Designing a nanobody against nucleoside 2-deoxyribosyltransferase

The target, a bacterial nucleoside 2-deoxyribosyltransferase: MAEVIKAPEKVQWSNKKSIFLAGTIDNGQGIDWQSSVEQALSDLDITIFNPRRDDWDASWEQSIENPQFREQVEWELDHLDSSTLILMYFAPGSKSPVTLLEFGLHAVRDNLILVCEKGYWRRGNVEVVAARYGLPLYETLDHGLEIVREKLLVVNSDDKIAEPEKTDEENETDDNDGETQEA

The starting nanobody, numbered sequentially along its chain: QVQLQESGGGSVQAGGSLTLSCAASGYTISKYSFGWFRQAPGKENEGVAAIISRIGRTTYADSVKGRFTISRDNAKDTVYLRMNSLKPEDTAIYYCASSKRPARNPVDYDYWGQGTQVTVSS

Backbone model:
């Protein structure tokens, strides 16, 4: 069954696939989408990294000099960098500026599942960037979750230790990341 | 077309040092994440150290922090694991692995070397 790890819990090395839940955390919404995703994926043998925490103190100074704030941000960056998949959700009626920053950092990767609902504040920007970098954009959380399940359930090789699967398929010949255009 | 080849393994007394090398032919290593993994007899494969592509950030297993250092030399297309203060429990086959994306856990790595034996005697 899925294991949920919330910030700032220490991360152990694991042989499980994982997913990071990037996206709207603003409390203006009536729906806790992270909990809905956790429930929807609960039957999978995976690790779910959820940056939303009950003990966040909104009065903390949000600067690199505040160790609690810095710990949270570094935890988020570490798991964005190390998870098997990123589910990135832009909720309708939200601004989510930190999620936009994270989108820019990870848009060139092939492990980002992008959900941006109609009504998101900067949906047009997200759409254009996704098109530029060849990212599918899903319009509902349910559709994004369908894709997440497909990618996490693809286990055709032995995931046991000590025998790395040799994949001698043709690699992509394009290894540039010239995404410094457009600002 | 990507190939990884480990070298530098061998036998050493406890407290000694070894440096493992991972030659990465066929691509530009600065765009890949690299990890060192090890498997001791009767144990599961475990992560030892990793270097994240693009930003070069490193992570370490708690059991090796302060003793091991991962690095890369882009000019030589080589990734290193410098191991100091070796203990008998560090005895294992060490594997180099790479991925085009940021990665940490073994399931997220696409390409693997053949492994090199490190033996640390009491």
């Amino acid at each position: 069954m899925a294991e949920v790890i919330k910030a700032p819990e220490k991360v152990q090395w694991s042989n499980k696939k994982s997913i990071f839940l990037a996206g709207t955390i603003d409390n203006g919404q009536g729906i806790d989408w992270q909990s809905s995703v956790e429930q929807a994926l609960s039957d999978l043998d995976i690790t779910i990294f959820n940056p939303r925490r009950d003990d966040w103190d909104a009065s903390w100074e949000q600067s690199i000099e505040n160790p609690q704030f810095r710990e949270q941000v570094e935890w988020e960056l570490d798991h964005l960098d190390s998870s098997t998949l990123i589910l990135m959700y832009f909720a309708p009626g939200s601004k989510s500026p930190v999620t936009l920053l994270e989108f820019g950092l990870h848009a060139v990767r092939d492990n980002l599942i992008l959900v941006c609902e109609k009504g998101y504040w900067r949906r047009g920007n997200v759409e254009v960037v996704a098109a530029r970098y060849g990212l599918p954009l899903y319009e509902t959380l349910d559709h994004g979750l369908e894709i997440v399940r497909e990618k996490l359930l693809v286990v055709n090789s032995d995931d046991k230790i000590a025998e790395p699967e040799k994949t001698d398929e043709e690699n992509e010949t394009d290894d540039n990341d010239g995404e410094t255009q457009e600002a | 077309q990507v190939q990884l080849q480990e070298s530098g393994g061998g036998s050493v007394q406890a407290g000694g040092s070894l440096t493992l090398s991972c030659a990465a032919s066929g691509y530009t290593i600065s765009k890949y994440s690299f990890g060192w993994f090890r498997q001791a007899p009767g144990k599961e494969n475990e992560g030892v150290a990793a270097i994240i592509s693009r930003i070069g950030r490193t992570t370490y297993a708690d059991s090796v922090k302060g003793r091991f250092t991962i690095s890369r030399d882009n000019a030589k297309d080589t990734v290193y694991l410098r191991m100091n203060s070796l203990k008998p429990e560090d005895t294992a086959i060490y594997y180099c692995a790479s991925s085009k994306r940021p990665a940490r856990n073994p399931v997220d790595y696409d390409y693997w070397g053949q492994g090199t034996q490190v033996t640390v005697s009491s």

All structures and all effects on binding here are computed rather than measured.

1. The starting nanobody is the first working design. In its CDR3, P106 grazes target S14 and N15, and V107 rests against target K17. Does P106D with V107I give a stronger binder, a weaker binder, or no change? Prediction: a weaker binder. The variant cannot be placed reliably on the target, so contacts offer no explanation.

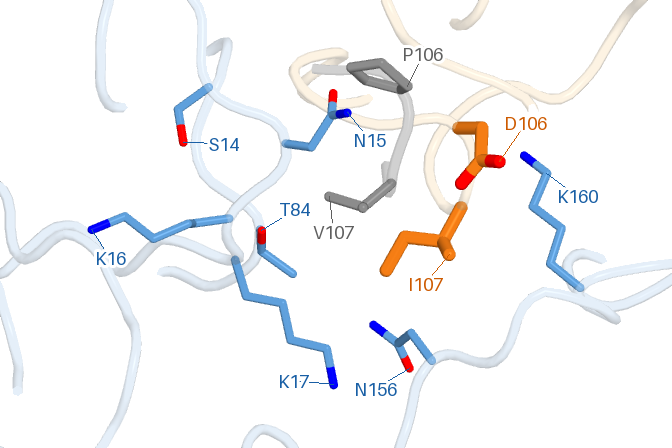
P106D and V107I near target S14, N15 and K17, with old side chains gray, new ones orange and target residues blue. Only one of the repeated predictions is pictured each time, with dashes for its possible hydrogen bonds; the text counts only contacts that most of the models share.

2. Binder D108 in CDR3 hydrogen-bonds to target T84, T59 in CDR2 brushes target W13, and T28 in CDR1 has no steady contact. Do T28D, T59V and D108Y damage binding? Prediction: they do; binding suffers. The new pose is uncertain. Losing the aspartate's hydrogen bond is a plausible cause, but that mutation is not isolated.

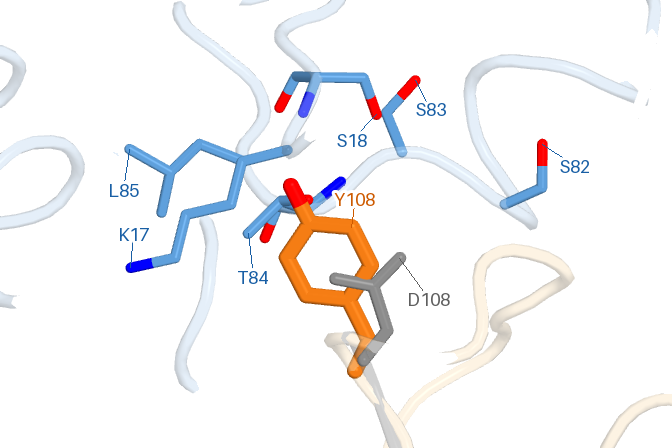
D108Y overlaid on the earlier pose, near target K17, S83 and T84.

3. Binder R57 in CDR2 forms salt bridges with target D78 and D81, while K31 in CDR1 and Y111 in CDR3 just reach target D175 and T167, respectively. Do K31Y, R57Y and Y111N hurt or help binding? Prediction: they hurt. No dependable pose emerges, but a neutral tyrosine probably serves this acidic patch less well than arginine.

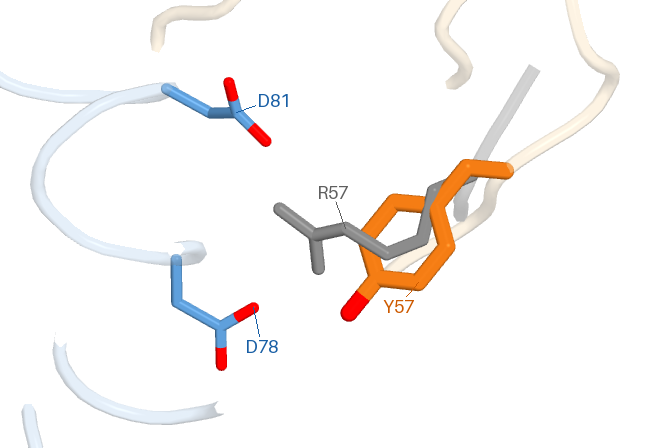
R57Y overlaid on the earlier pose, beside target D78 and D81.

4. In CDR3, K100 skims target E172 and D108 hydrogen-bonds to target T84. Does K100S with D108Y weaken the interaction? Prediction: yes, it does. The new contacts are unresolved. D108Y has now lost with different companions, which suggests that a bulky ring is a poor substitute for the small carboxylate.

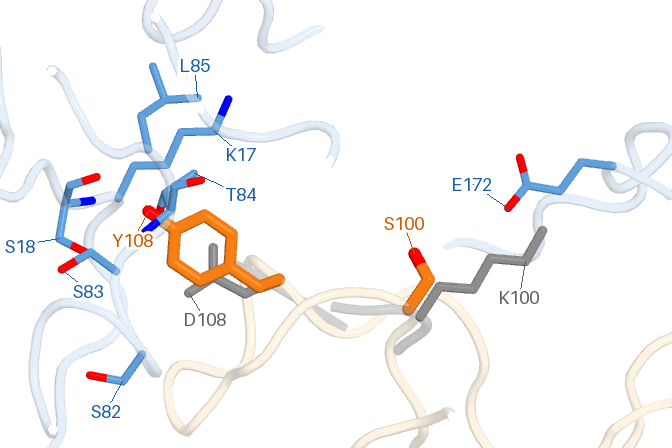
K100S and D108Y overlaid on the earlier pose, with target T84 and E172.

5. Binder N105 in CDR3 hydrogen-bonds to the backbone of target S14, and binder T59 lightly touches target W13. What is the effect of T59L with N105W on binding? Prediction: negative. The variant finds no convincing position. Tryptophan may be too large to reproduce asparagine's close polar contact.

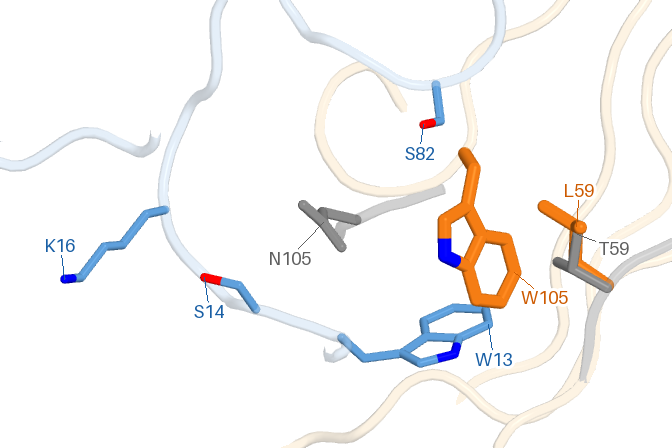
T59L and N105W overlaid on the earlier pose, near target W13 and S14.

6. Binder R101 in CDR3 forms a salt bridge with target D110 and lies against target N111. Binder T59 and P106 only graze the target loop from W13 to N15. Where does the T59K, R101L and P106Q variant land relative to the working design? Prediction: below it. Its pose is unsettled, but leucine cannot keep the salt bridge, which may contribute.

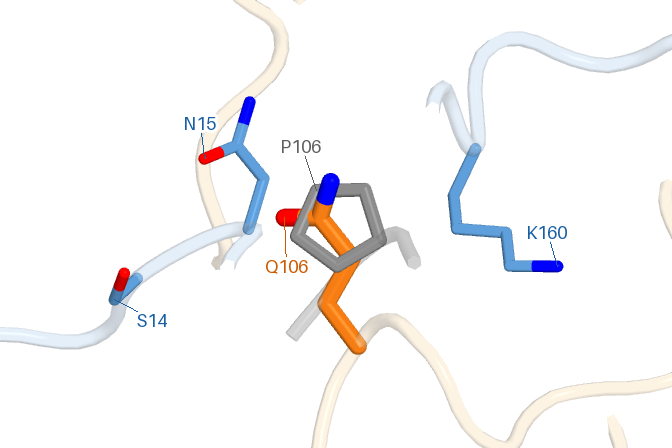
P106Q near target S14, N15 and K160.

7. T59G and R101Y again replace the light touch on target W13 and the salt bridge to target D110. Is the binder stronger, weaker, or unchanged? Prediction: weaker. No trustworthy pose results. Both uncharged replacements of binder R101 accompany losses, so its charge likely matters, although position 59 changes each time too.

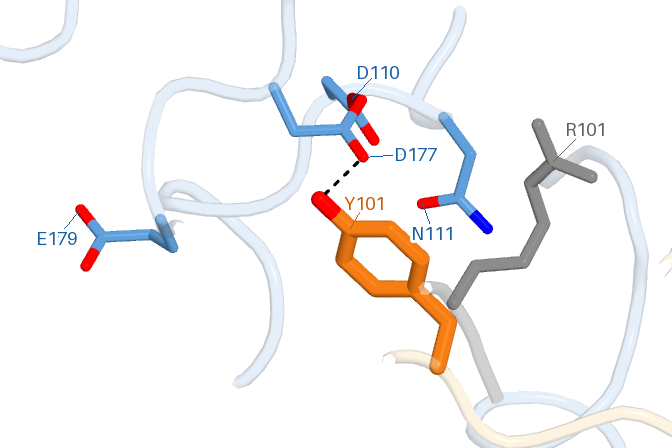
R101Y near target D110 and N111.

8. K100R keeps a positive charge where CDR3 skims target E172, and N105L replaces the amide bonded to the backbone of target S14. Does this pair damage binding? Prediction: it does; binding suffers. The pose is in doubt, but N105L is the likelier cause, since leucine's side chain cannot hydrogen-bond.

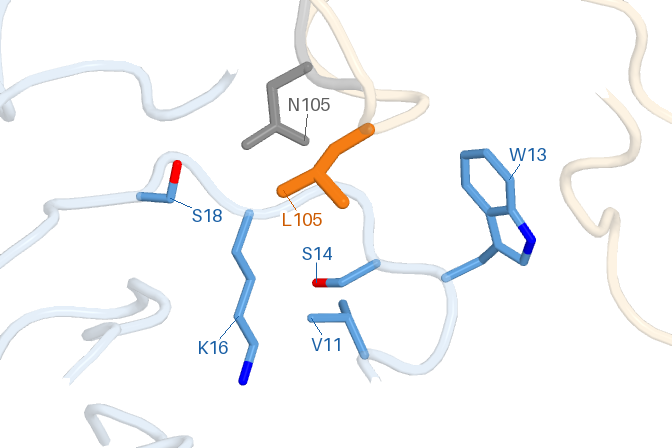
N105L near target W13, S14 and K16.

9. Binder R57 pairs with target D78 and D81. In CDR3, A103 brushes target D81 and S82, and Y111 brushes target T167. Do R57D, A103D and Y111F hurt or help? Prediction: they hurt. The new contacts cannot be read reliably, but aspartates facing an acidic helix would be expected to repel it.

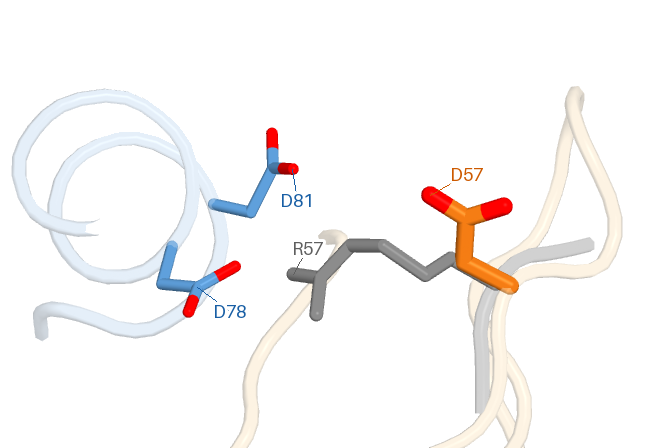
R57D overlaid on the earlier pose, beside target D78 and D81.

10. Neither F34 in CDR1 nor G56 in CDR2 steadily touches the target. Does F34M with G56D weaken the interaction? Prediction: no, the interaction tightens, and both mutations join the working design. The new residues also lack steady contacts, but the pose shifts and framework N45 gains a backbone hydrogen bond to target N15. The benefit is probably indirect, perhaps through loop shape.

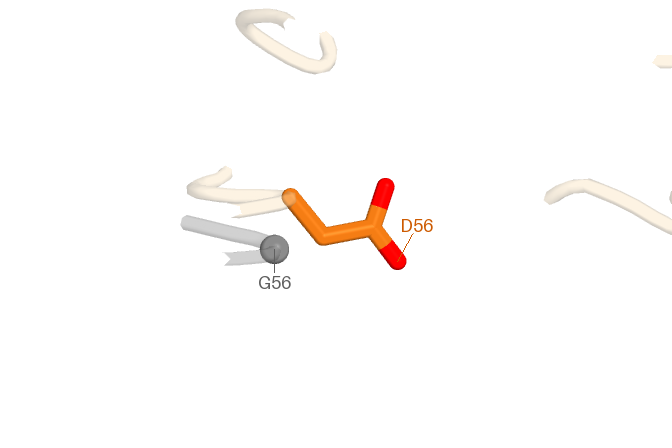
G56D, with no target residue close enough to draw.

11. Binder P102 in CDR3 nestles against target D81 and R109, while G26 in CDR1 makes no lasting contact. What is the effect of G26K with P102L? Prediction: negative, and strongly so. No credible pose remains. Proline's compact, rigid ring may both fit this spot and brace CDR3, though G26K could share the blame.

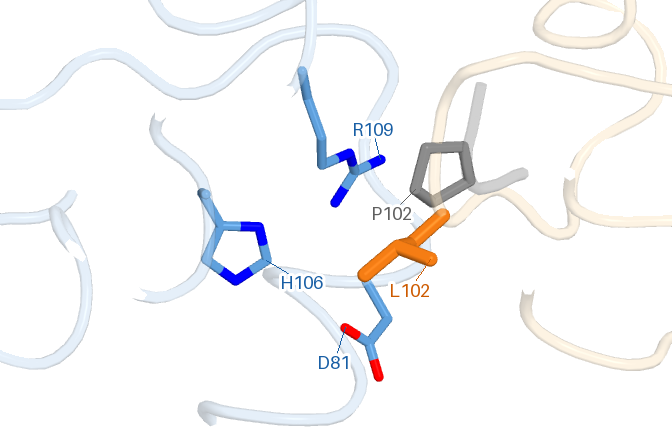
P102L near target D81, H106 and R109.

12. Binder T59 now rests on target W13, R104 in CDR3 lies against target V11, W13 and S82, and binder K31 has no steady partner. Where does the K31D, T59V and R104M variant land relative to the working design? Prediction: above it, so all three are kept. V59 and M104 retain the same partners, and the shifted pose brings binder R57 against target D78. Nonpolar side chains plausibly suit target V11 and W13 better, though no mutation earns the credit alone, and T59V was also part of the loss in trial 2.

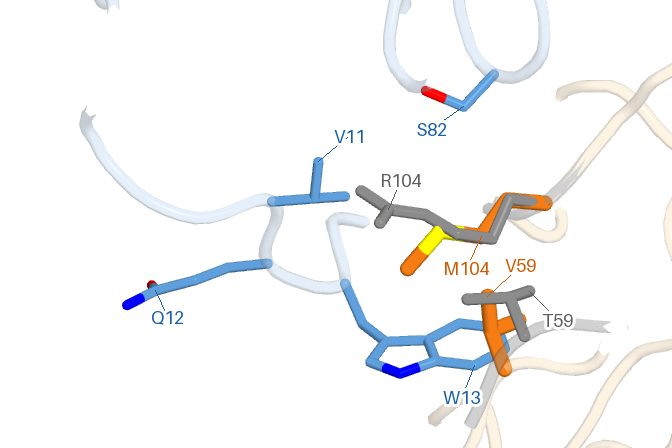
T59V and R104M with target V11, Q12, W13 and S82.

13. S53 in CDR2 and S99 in CDR3 both lack steady target contacts. Does S53V with S99V make the binder stronger, weaker, or no different? Prediction: weaker. Neither valine engages the target, but the pose moves: binder I52 settles against target D81, while binder R57 loses its close fit with target D78. That exchange may be unfavorable.

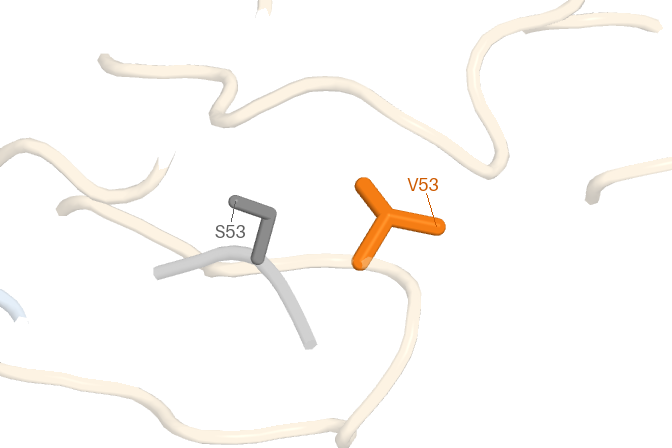
S53V, with the old binder overlaid on the new pose and no target residue close enough to draw.

14. Binder P102 sits against target D81 and R109, whereas binder P106 only grazes target S14 and N15. Does P102Y with P106V damage binding? Prediction: it does; binding suffers badly. The variant has no reliable pose. Another large loss with a bigger residue at 102 points to that proline, although it is not changed alone.

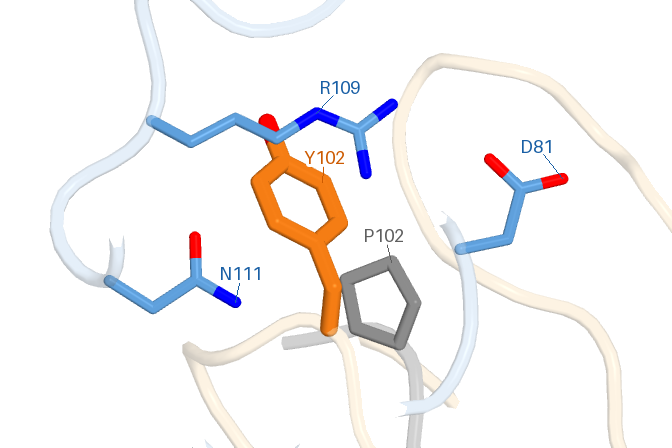
P102Y near target D81, R109 and N111.

15. In CDR3, S99 has no steady contact and P106 has its faint one with target S14 and N15. Do S99V and P106A hurt or help? Prediction: they help, and both carry forward. The pose shifts, yet neither new residue steadily touches the target, so contacts do not explain the gain. The result suggests that S53V was the problem in trial 13, and that position 106 does not require proline.

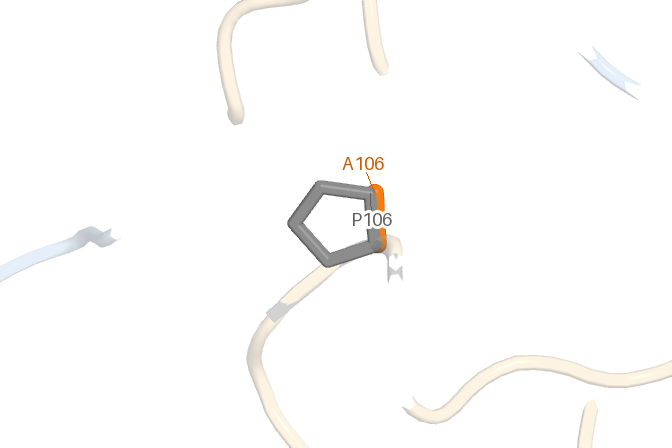
P106A, with the old binder overlaid on the new pose and no target residue within drawing range.

16. I55 in CDR2 has no steady target contact, and at this point neither does K100 in CDR3. Does I55T with K100R weaken the interaction? Prediction: no, it tightens, and the working design takes both. Neither new residue holds the target directly, but a shift in pose gives binder R57 a salt bridge to target D81, a possible source of the gain. Tolerance of K100R also adds to the suspicion of N105L in trial 8.

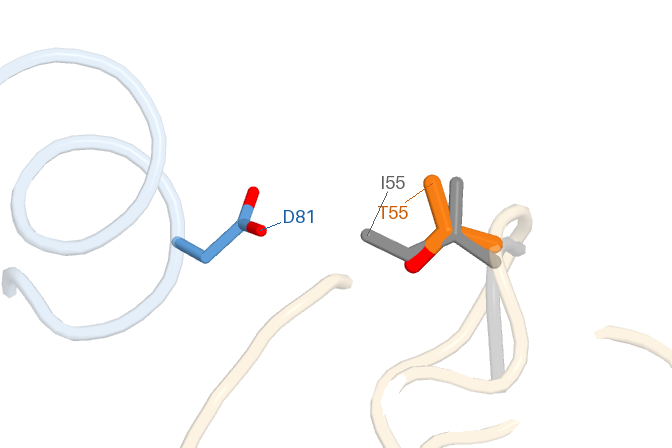
I55T near target D81.

17. In CDR3, N105 hydrogen-bonds to the backbone of target S14, V107 leans on target K17, and D108 hydrogen-bonds to target T84. What is the effect of N105L, V107E and D108Y on binding? Prediction: strongly negative. No clear pose emerges. Removing both polar anchors probably outweighs any attraction between the new glutamate and target K17.

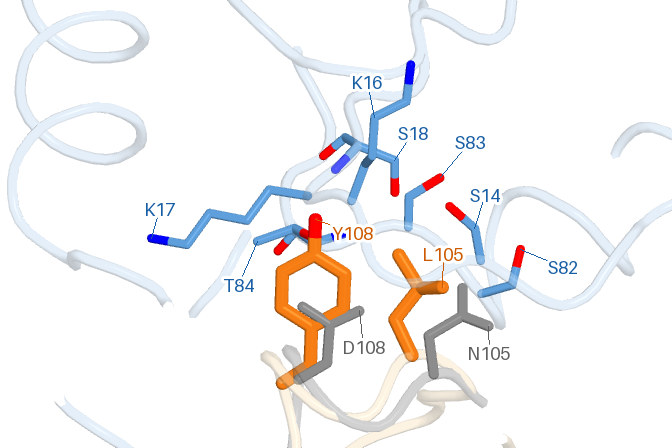
N105L and D108Y overlaid on the earlier pose, near target S14, K17 and T84.

The best design is the one from trial 16, carrying K31D, F34M, I55T, G56D, T59V, S99V, K100R, R104M and P106A. It is predicted to bind far better than the start, with a confidently modelled interface.

Its sequence: QVQLQESGGGSVQAGGSLTLSCAASGYTISDYSMGWFRQAPGKENEGVAAIISRTDRTVYADSVKGRFTISRDNAKDTVYLRMNSLKPEDTAIYYCASVRRPAMNAVDYDYWGQGTQVTVSS

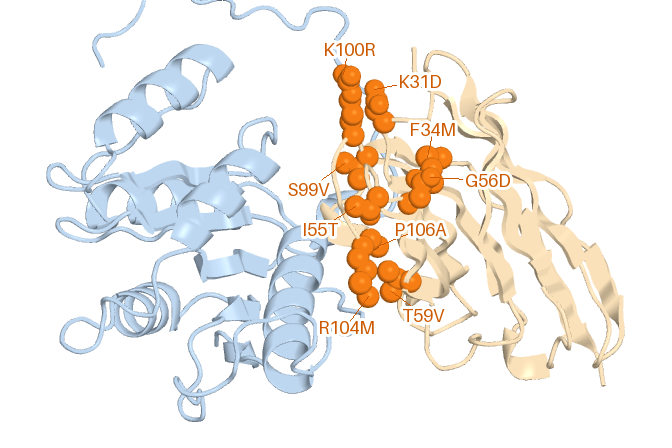
The final complex, with the target pale blue, the binder pale orange and side chains that differ from the start as orange spheres.

The predictions favor a binder that meets the target's acidic residues with arginines: R57 against target D78 and D81, and R101 against target D110. They favor small polar side chains at N105 and D108, hydrogen-bonded to target S14 and T84, and a proline at 102 against target D81 and R109. Nonpolar V59 and M104 appear to suit the patch around target W13. In support, binder E44, N45 and Y60 hydrogen-bond to that same target loop, binder R54 bonds to the backbone of target L105, and binder I52 and V107 rest on target D81 and K17.

Because mutations come in groups, these preferences are inferences. The predictions disfavor removing the charge at 57 or 101, placing aspartates directly against the acidic helix, and putting leucine or aromatic residues at 102 or 105, or tyrosine at 108. They favor keeping those anchors and varying positions just off the interface, where a change may let the existing contacts settle better.